# Tuning a minibinder against a Rhodopirellula plasmid stabilization protein

Our target was a plasmid stabilization system protein from Rhodopirellula, or possibly one domain of it. The site lay along the face of a helix, where hydrophobic side chains sat among charged ones, and extended onto a neighbouring loop and strand.

The target sequence: MQVSWTDYAVSDLLAIRDYIGRDSDKFADLIFERIVEQTERLLEYPDAGSIVPEFGREDVSEIQVNSYRVVHQIFDDEVRVLTVSHATAPSAIQVGDGP

The starting minibinder, 85 residues long: STREILKKLSPEEVKKVLEVEMKEMREQALAIVKNRKPEESPDETLNRVLDVMLDYKAKFAGQPGGLFGEALDKILDEVLAALAQ

This is the structural model for those sequences.
């Protein structure tokens, strides 16, 4: 089982890193590493997230890493990260089926 | 908002506000480490410190660089060292 990141989710991560990095590269690196590490824990604990009701799907959940929401889909062999956003921001991405 | 208030201040006044806020950020971060419960993992403690630092980052976004970034780096060094023990 592996974690995959959509192009949208990669763009989100990079934007977060750039935002924080304006003040501190060290802080930006720590937040970036934490988001990746906490997301990778879903490989061991795939039920750790909470279902995101606005998507109307049981396979779409979120975890919260500090102030950031990591919205993801769980499949048998894949955790697919759909977006990483500030915890108060609504998620508007399209959700795909299966691997 | 903090950003709007800072725009009304002189450069010297902004510097004094930032110095006060950086001291408060450090005090909160170190208190989180000092007062952590025994069952809390170092990773969970770090998570709470990073939340405080993100809150301060949001308040002071757009300010001239240097002093705030140096405070962030020094606080991270102190916290990581404390958690490694």
């Amino acid at each position: 089982m592996q974690v995959s990141w959509t192009d949208y989710a990669v763009s989100d991560l990079l934007a977060i890193r750039d935002y924080i990095g304006r003040d501190s590269d060290k802080f930006a690196d720590l937040i970036f590493e934490r988001i990746v590490e906490q997301t990778e824990r879903l490989l061991e604990y795939p039920d750790a997230g909470s279902i995101v009701p606005e998507f109307g799907r049981e396979d779409v959940s979120e975890i919260q890493v500090n102030s950031y929401r990591v919205v993801h889909q769980i499949f048998d062999d894949e955790v697919r990260v759909l977006t990483v956003s500030h915890a108060t921001a609504p998620s508007a991405i399209q959700v795909g089926d299966g691997p | 908002s903090t950003r709007e208030i800072l725009k009304k201040l002189s450069p010297e006044e902004v510097k004094k506000v930032l110095e006060v806020e950086m001291k408060e950020m450090r005090e909160q971060a170190l208190a989180i480490v000092k007062n952590r419960k025994p069952e809390e993992s170092p990773d969970e403690t770090l998570n709470r410190v990073l939340d405080v630092m993100l809150d301060y980052k949001a308040k002071f976004a757009g300010q001239p660089g240097g002093l705030f970034g140096e405070a962030l780096d020094k606080i991270l060094d102190e916290v990581l060292a404390a958690l490694a023990q």

Every structure and outcome here was computed, and no affinity measurement backs any statement about binding.

The binder met the site with its third and fourth helices. Each variant was built on, and compared with, the best design so far, which we will call the template. Mutated positions always belong to the binder.

## 1. Position 43

The first mutation, D to E at position 43, was predicted to weaken binding. In helix 3, aspartate had formed a salt bridge with the target's R34, and glutamate did too. The longer side chain may have fitted less comfortably, but the contacts did not explain the loss.

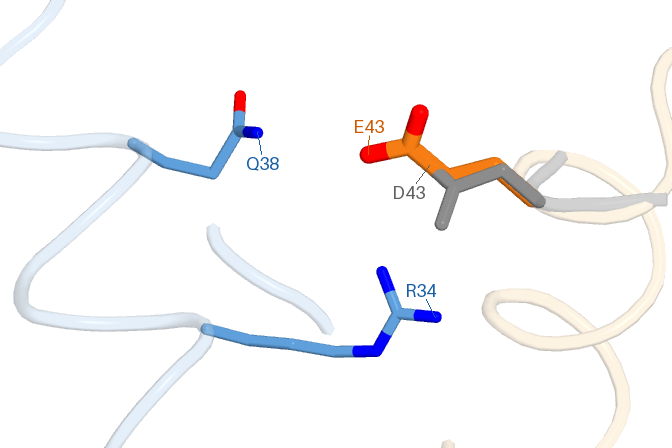
D to E at position 43 beside target R34 and Q38, with the old binder laid onto the new pose, the old side chain gray, the new orange and target residues blue. Here and below, any dashes link polar atoms that lie close in one sampled model; the text counts only contacts that most of the models share.

## 2. Positions 68 and 72

We then had F to N at position 68 with L to F at position 72, and predicted binding was unchanged. In helix 4, N68 lost steady contact with the target's D23, while F72 exchanged target S24 for D23 and kept F27. The binder's L67 also reached D23, perhaps compensating.

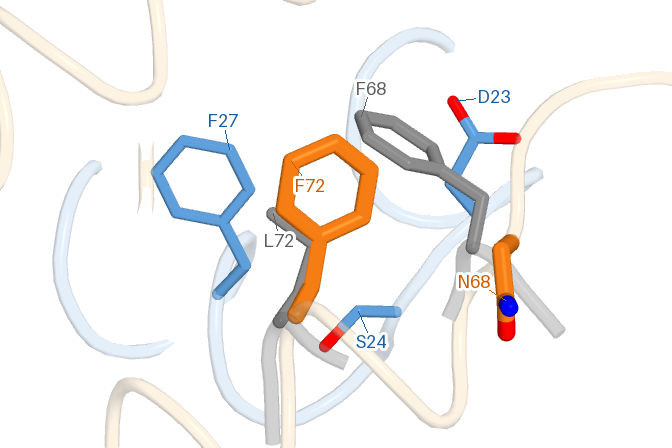
F to N at position 68 and L to F at position 72, with target D23, S24 and F27.

## 3. Position 54

L to R at position 54 brought a large predicted loss. This helix 3 leucine had nestled among the target's I20, F27, I31, N66 and Y68. With arginine, the binder could not be placed reliably. A long, charged side chain probably suited that largely hydrophobic pocket poorly.

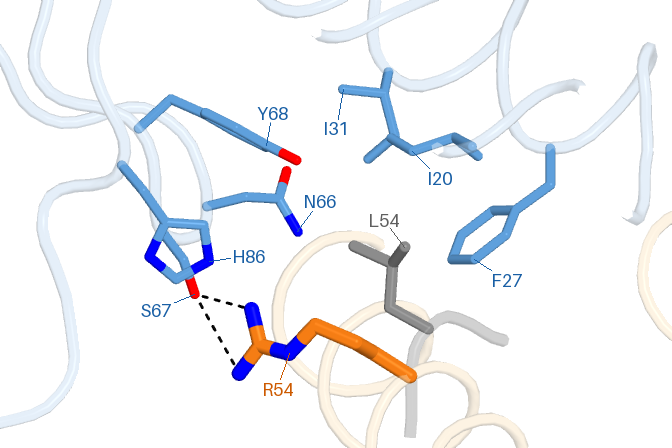
L to R at position 54, with target I20, F27, I31, N66 and Y68.

## 4. Positions 46 and 50

The variant pairing L to M at position 46 with L to H at position 50 was inferior by the score. Position 46 hardly engaged the target either way. Further along helix 3, H50 kept the target's F27 and I31 but lost R34 and N66. A polar ring may have replaced leucine poorly, though neither mutation was tested alone.

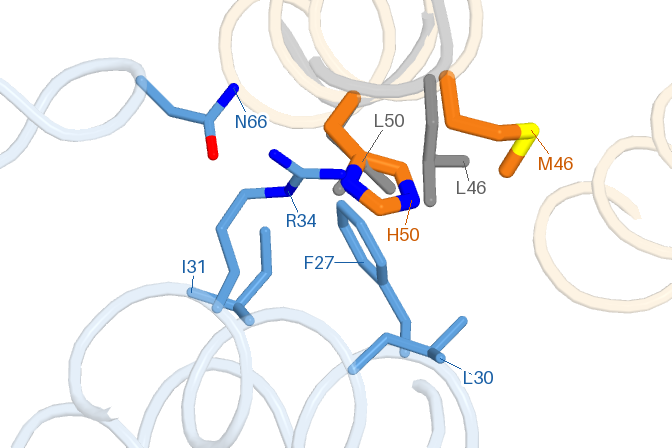
L to M at position 46 and L to H at position 50, with target F27, I31, R34 and N66.

## 5. Position 47

N to S at position 47 was predicted to strengthen binding, and this variant became the template. Both residues hydrogen-bonded from helix 3 to the target's R34 and N66, with a backbone bond to N66 as well. Serine may have done the job with less crowding, but the contacts showed no difference.

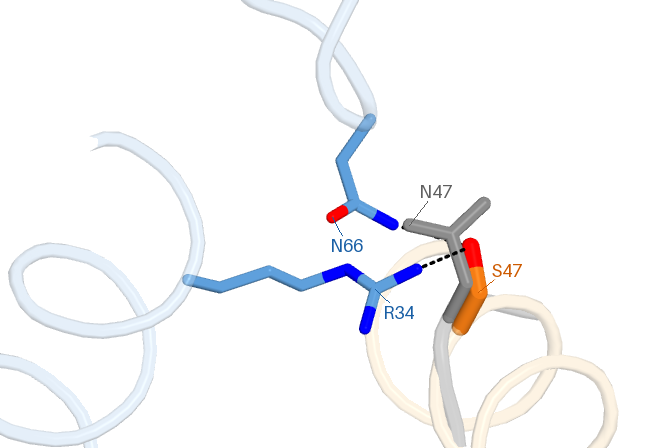
N to S at position 47, with target R34 and N66.

## 6. Position 53

With M to W at position 53, predicted affinity decreased. Both side chains rested against the target's F27, so we must look elsewhere. Binder residues 66 to 68 gained backbone hydrogen bonds to target D23, but the binder's D43 lost its salt bridge and its L54 lost target Y68. The bulky ring may have shifted helix 3.

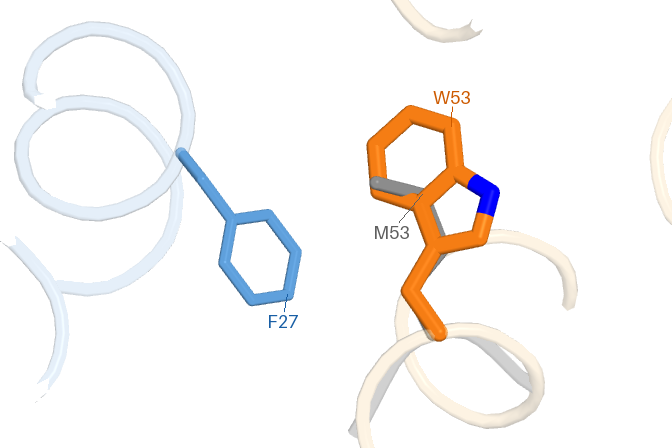
M to W at position 53 beside target F27, with the old binder laid onto the new pose.

## 7. Position 57

K to S at position 57 gave a predicted gain and was carried forward. In helix 3, lysine had touched the target's Y19 and I20, hydrogen-bonded to Y19's backbone and formed a salt bridge with D23. Serine made only a backbone hydrogen bond with Y19. However, the binder's R3 now bonded to target Y19, and its G62 to target D23, which may have outweighed the lost contacts.

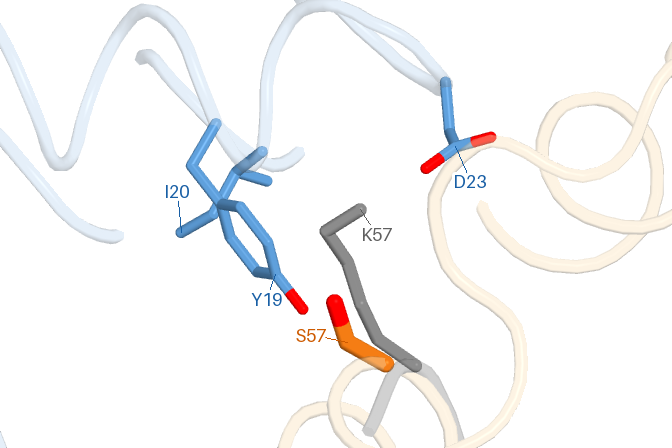
K to S at position 57, with target Y19, I20 and D23.

## 8. Positions 57 and 68

Next came S to H at position 57 with F to V at position 68. Predicted binding was improved, and both entered the template. Histidine lay against the target's Y19, I20 and D23 and hydrogen-bonded to D23, while valine preserved phenylalanine's contact with D23. A polar ring plausibly suited this mixed surface, but we cannot divide the credit.

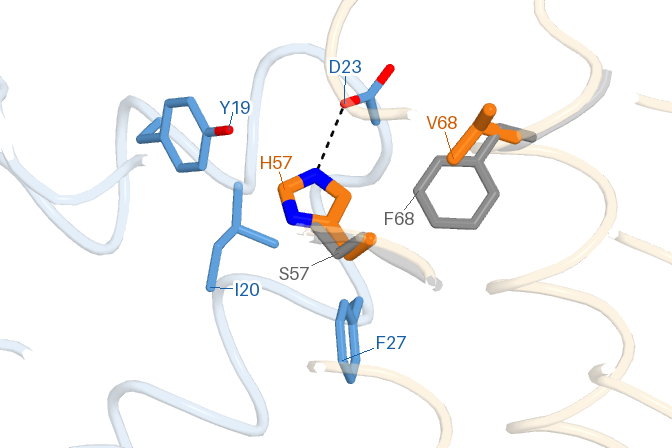
S to H at position 57 and F to V at position 68, with target Y19, I20, D23 and F27.

## 9. Positions 43 and 63

D to E at position 43, now with Q to L at position 63, left predicted affinity about level. This time E43 merely grazed the target's R34, without the salt bridge. Position 63, in the loop, stayed at the fringe of target D23. The bridge therefore seemed dispensable in this setting.

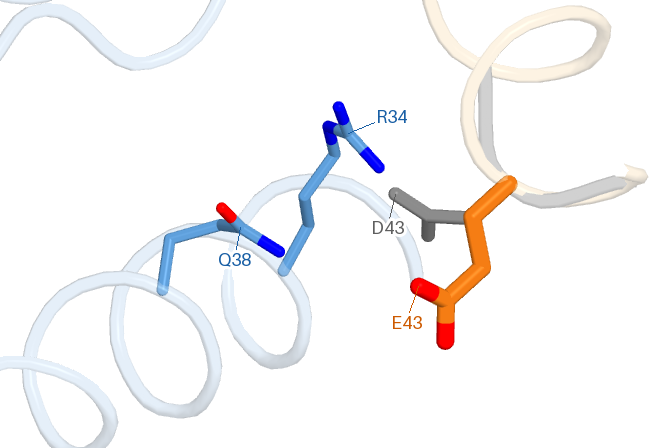
D to E at position 43, with target R34 and Q38.

## 10. Positions 43 and 47

Combining D to Q at position 43 with S to Y at position 47 reduced predicted binding. Glutamine gave up the salt bridge to the target's R34. Tyrosine leaned on target R34 and E37, but serine's hydrogen bonds to R34 and N66 were gone. New packing by the binder's D51 and H57 apparently could not replace those polar links.

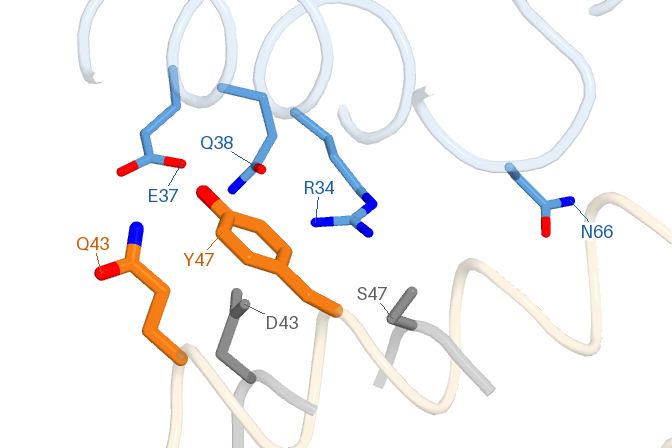
D to Q at position 43 and S to Y at position 47, with target R34, E37 and N66.

## 11. Position 61

A to W at position 61 made no clear difference to predicted binding. This loop residue touched the target's Y19 whether it carried a methyl group or a double ring. The added bulk found no new partner.

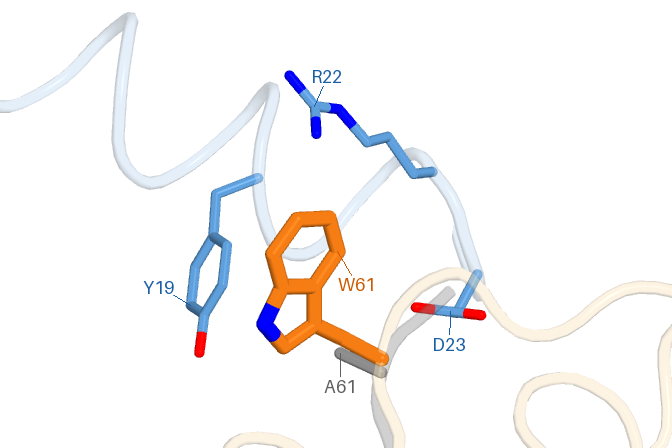
A to W at position 61, with target Y19, R22 and D23.

## 12. Position 50

After L to I at position 50, predicted affinity held steady. Isoleucine kept the target's F27 and R34, and traded I31 for L30 and N66. This patch seemed to accept either aliphatic shape, and the template retained leucine.

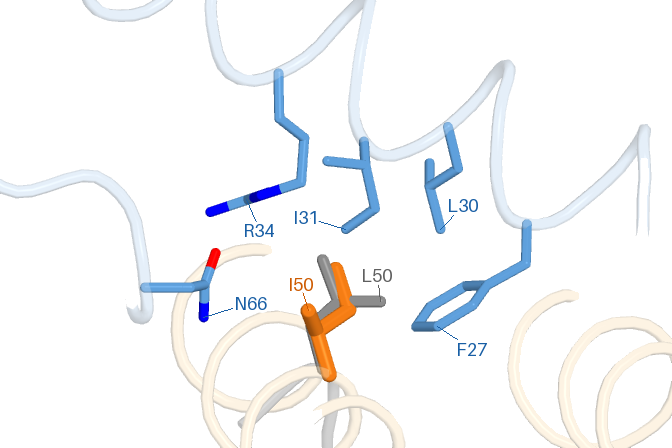
L to I at position 50, with target F27, L30, I31, R34 and N66.

## 13. Positions 54 and 61

L to A at position 54 with A to G at position 61 was predicted to weaken binding greatly. A54 only skimmed the pocket leucine had filled, and the binder's L50 lost the target's I31. G61 swapped packing on target Y19 for a backbone hydrogen bond, and new contacts formed with target S67 and H86. The underfilled pocket was the likely culprit, although glycine could also have loosened the loop.

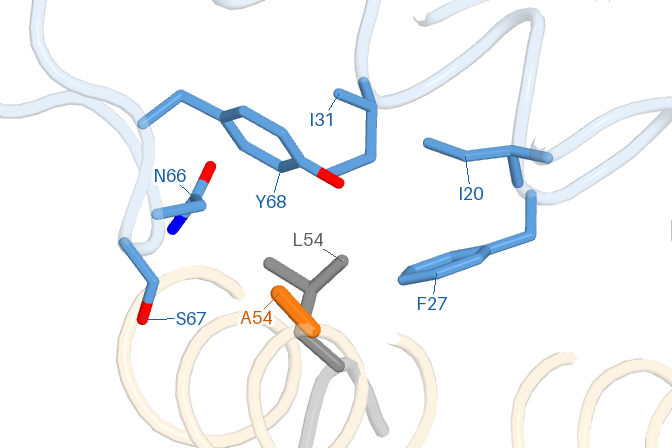
L to A at position 54, with target I20, F27, I31, N66 and Y68.

## 14. Position 57

The variant with H to F at position 57 was comparable by the score, so histidine stayed. Phenylalanine covered the target's Y19, I20 and D23 and added F27, but could not hydrogen-bond to D23. The binder's A61 also lost target Y19. These changes may have roughly cancelled.

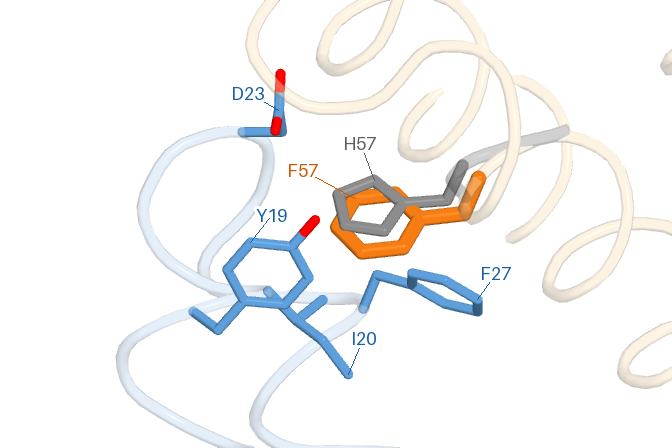
H to F at position 57, with target Y19, I20, D23 and F27.

## 15. Positions 68 and 73

With V to A at position 68 and D to L at position 73, predicted affinity decreased sharply. Alanine lost steady contact with the target's D23, and leucine touched target K26 instead of hydrogen-bonding to S24. The binder's L50, G62 and L72 lost contacts too. Since position 68 had let go of D23 without a net penalty in variant 2, we might suspect position 73, but that mutation was never isolated.

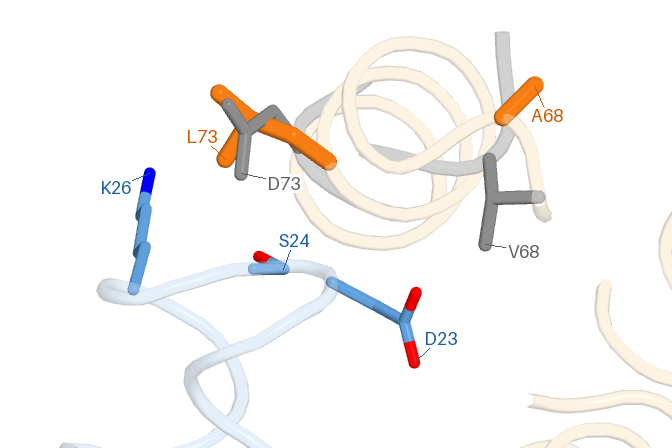
V to A at position 68 and D to L at position 73, with target D23, S24 and K26.

## 16. Positions 54 and 68

L to S at position 54 with V to Y at position 68 was far inferior by the score. Small, polar serine only brushed the pocket around the target's F27 and I31. The new tyrosine maintained contact with target D23, while target F27 gained the binder's H57 and lost its L72. As in variant 13, poor filling at position 54 was the likeliest explanation, with the second mutation a possible contributor.

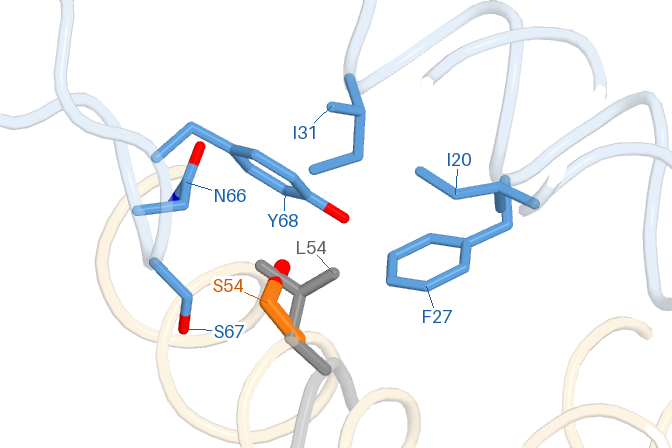
L to S at position 54, with target I20, F27, I31, N66 and Y68.

## 17. Position 63

Q to Y at position 63 left predicted binding essentially unchanged. Like glutamine, tyrosine scarcely reached the target's D23. This loop position probably sat too far out for its chemistry to matter much.

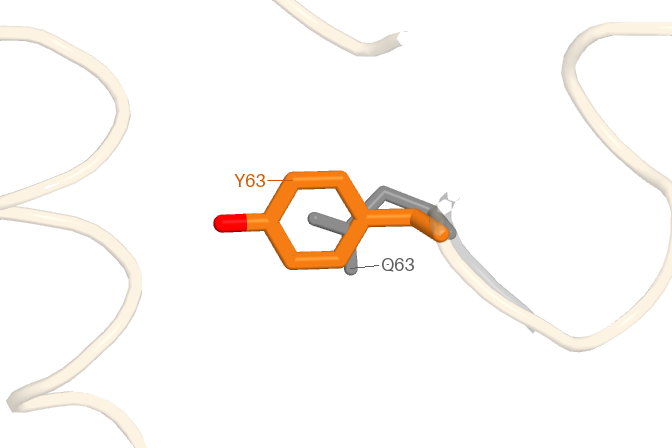
Q to Y at position 63, with no target residue close enough to draw.

## 18. Position 61

A to R at position 61 produced neither a clear predicted gain nor a loss. Arginine kept the packing against the target's Y19 and added a hydrogen bond to it. At an interface's edge, competition from water may leave such a bond worth little.

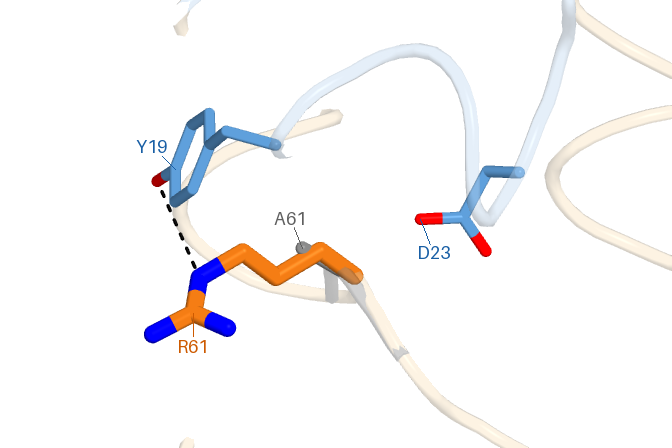
A to R at position 61, with target Y19 and D23.

## The overall best design

The best design was variant 8, far superior to the start by the score. It carried N to S at position 47, K to H at position 57 (by way of serine) and F to V at position 68.

Its sequence: STREILKKLSPEEVKKVLEVEMKEMREQALAIVKNRKPEESPDETLSRVLDVMLDYHAKFAGQPGGLVGEALDKILDEVLAALAQ

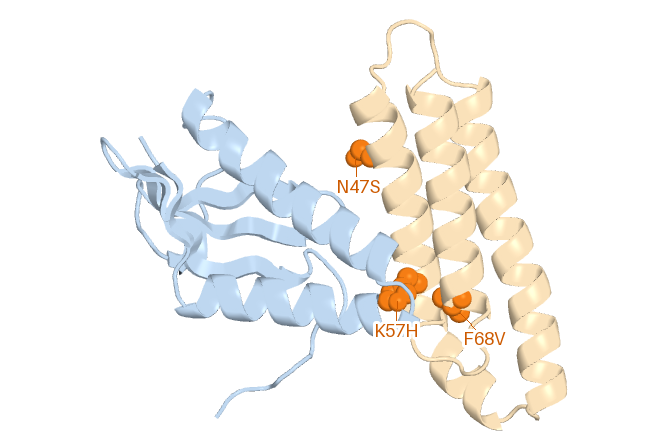
The whole final complex, with the target pale blue, the binder pale orange and side chains that differ from the start as orange spheres.

So what did this target want from a binder? At the centre, the predictions favored leucine at position 54, against the target's F27, I31 and Y68. Every variant with a charged or small residue there suffered a large predicted loss. Alongside it, they favored leucine or isoleucine at position 50, and methionine over tryptophan at 53.

Around that core, they favored a small hydrogen-bonding serine at position 47, facing target R34 and N66, with aspartate the safest choice at 43. A histidine or phenylalanine ring suited position 57, with valine at 68. In helix 4, the best design kept L72 and L76 against target F27, D73 bonded to target S24 and D77 paired with target K26, though positions 76 and 77 were never varied.

Larger side chains at loop positions 61 and 63 offered no predicted benefit. Above all, the predictions favored keeping the hydrophobic centre filled without overcrowding it, and avoiding combinations that stripped the hydrogen bonds at positions 47 or 73.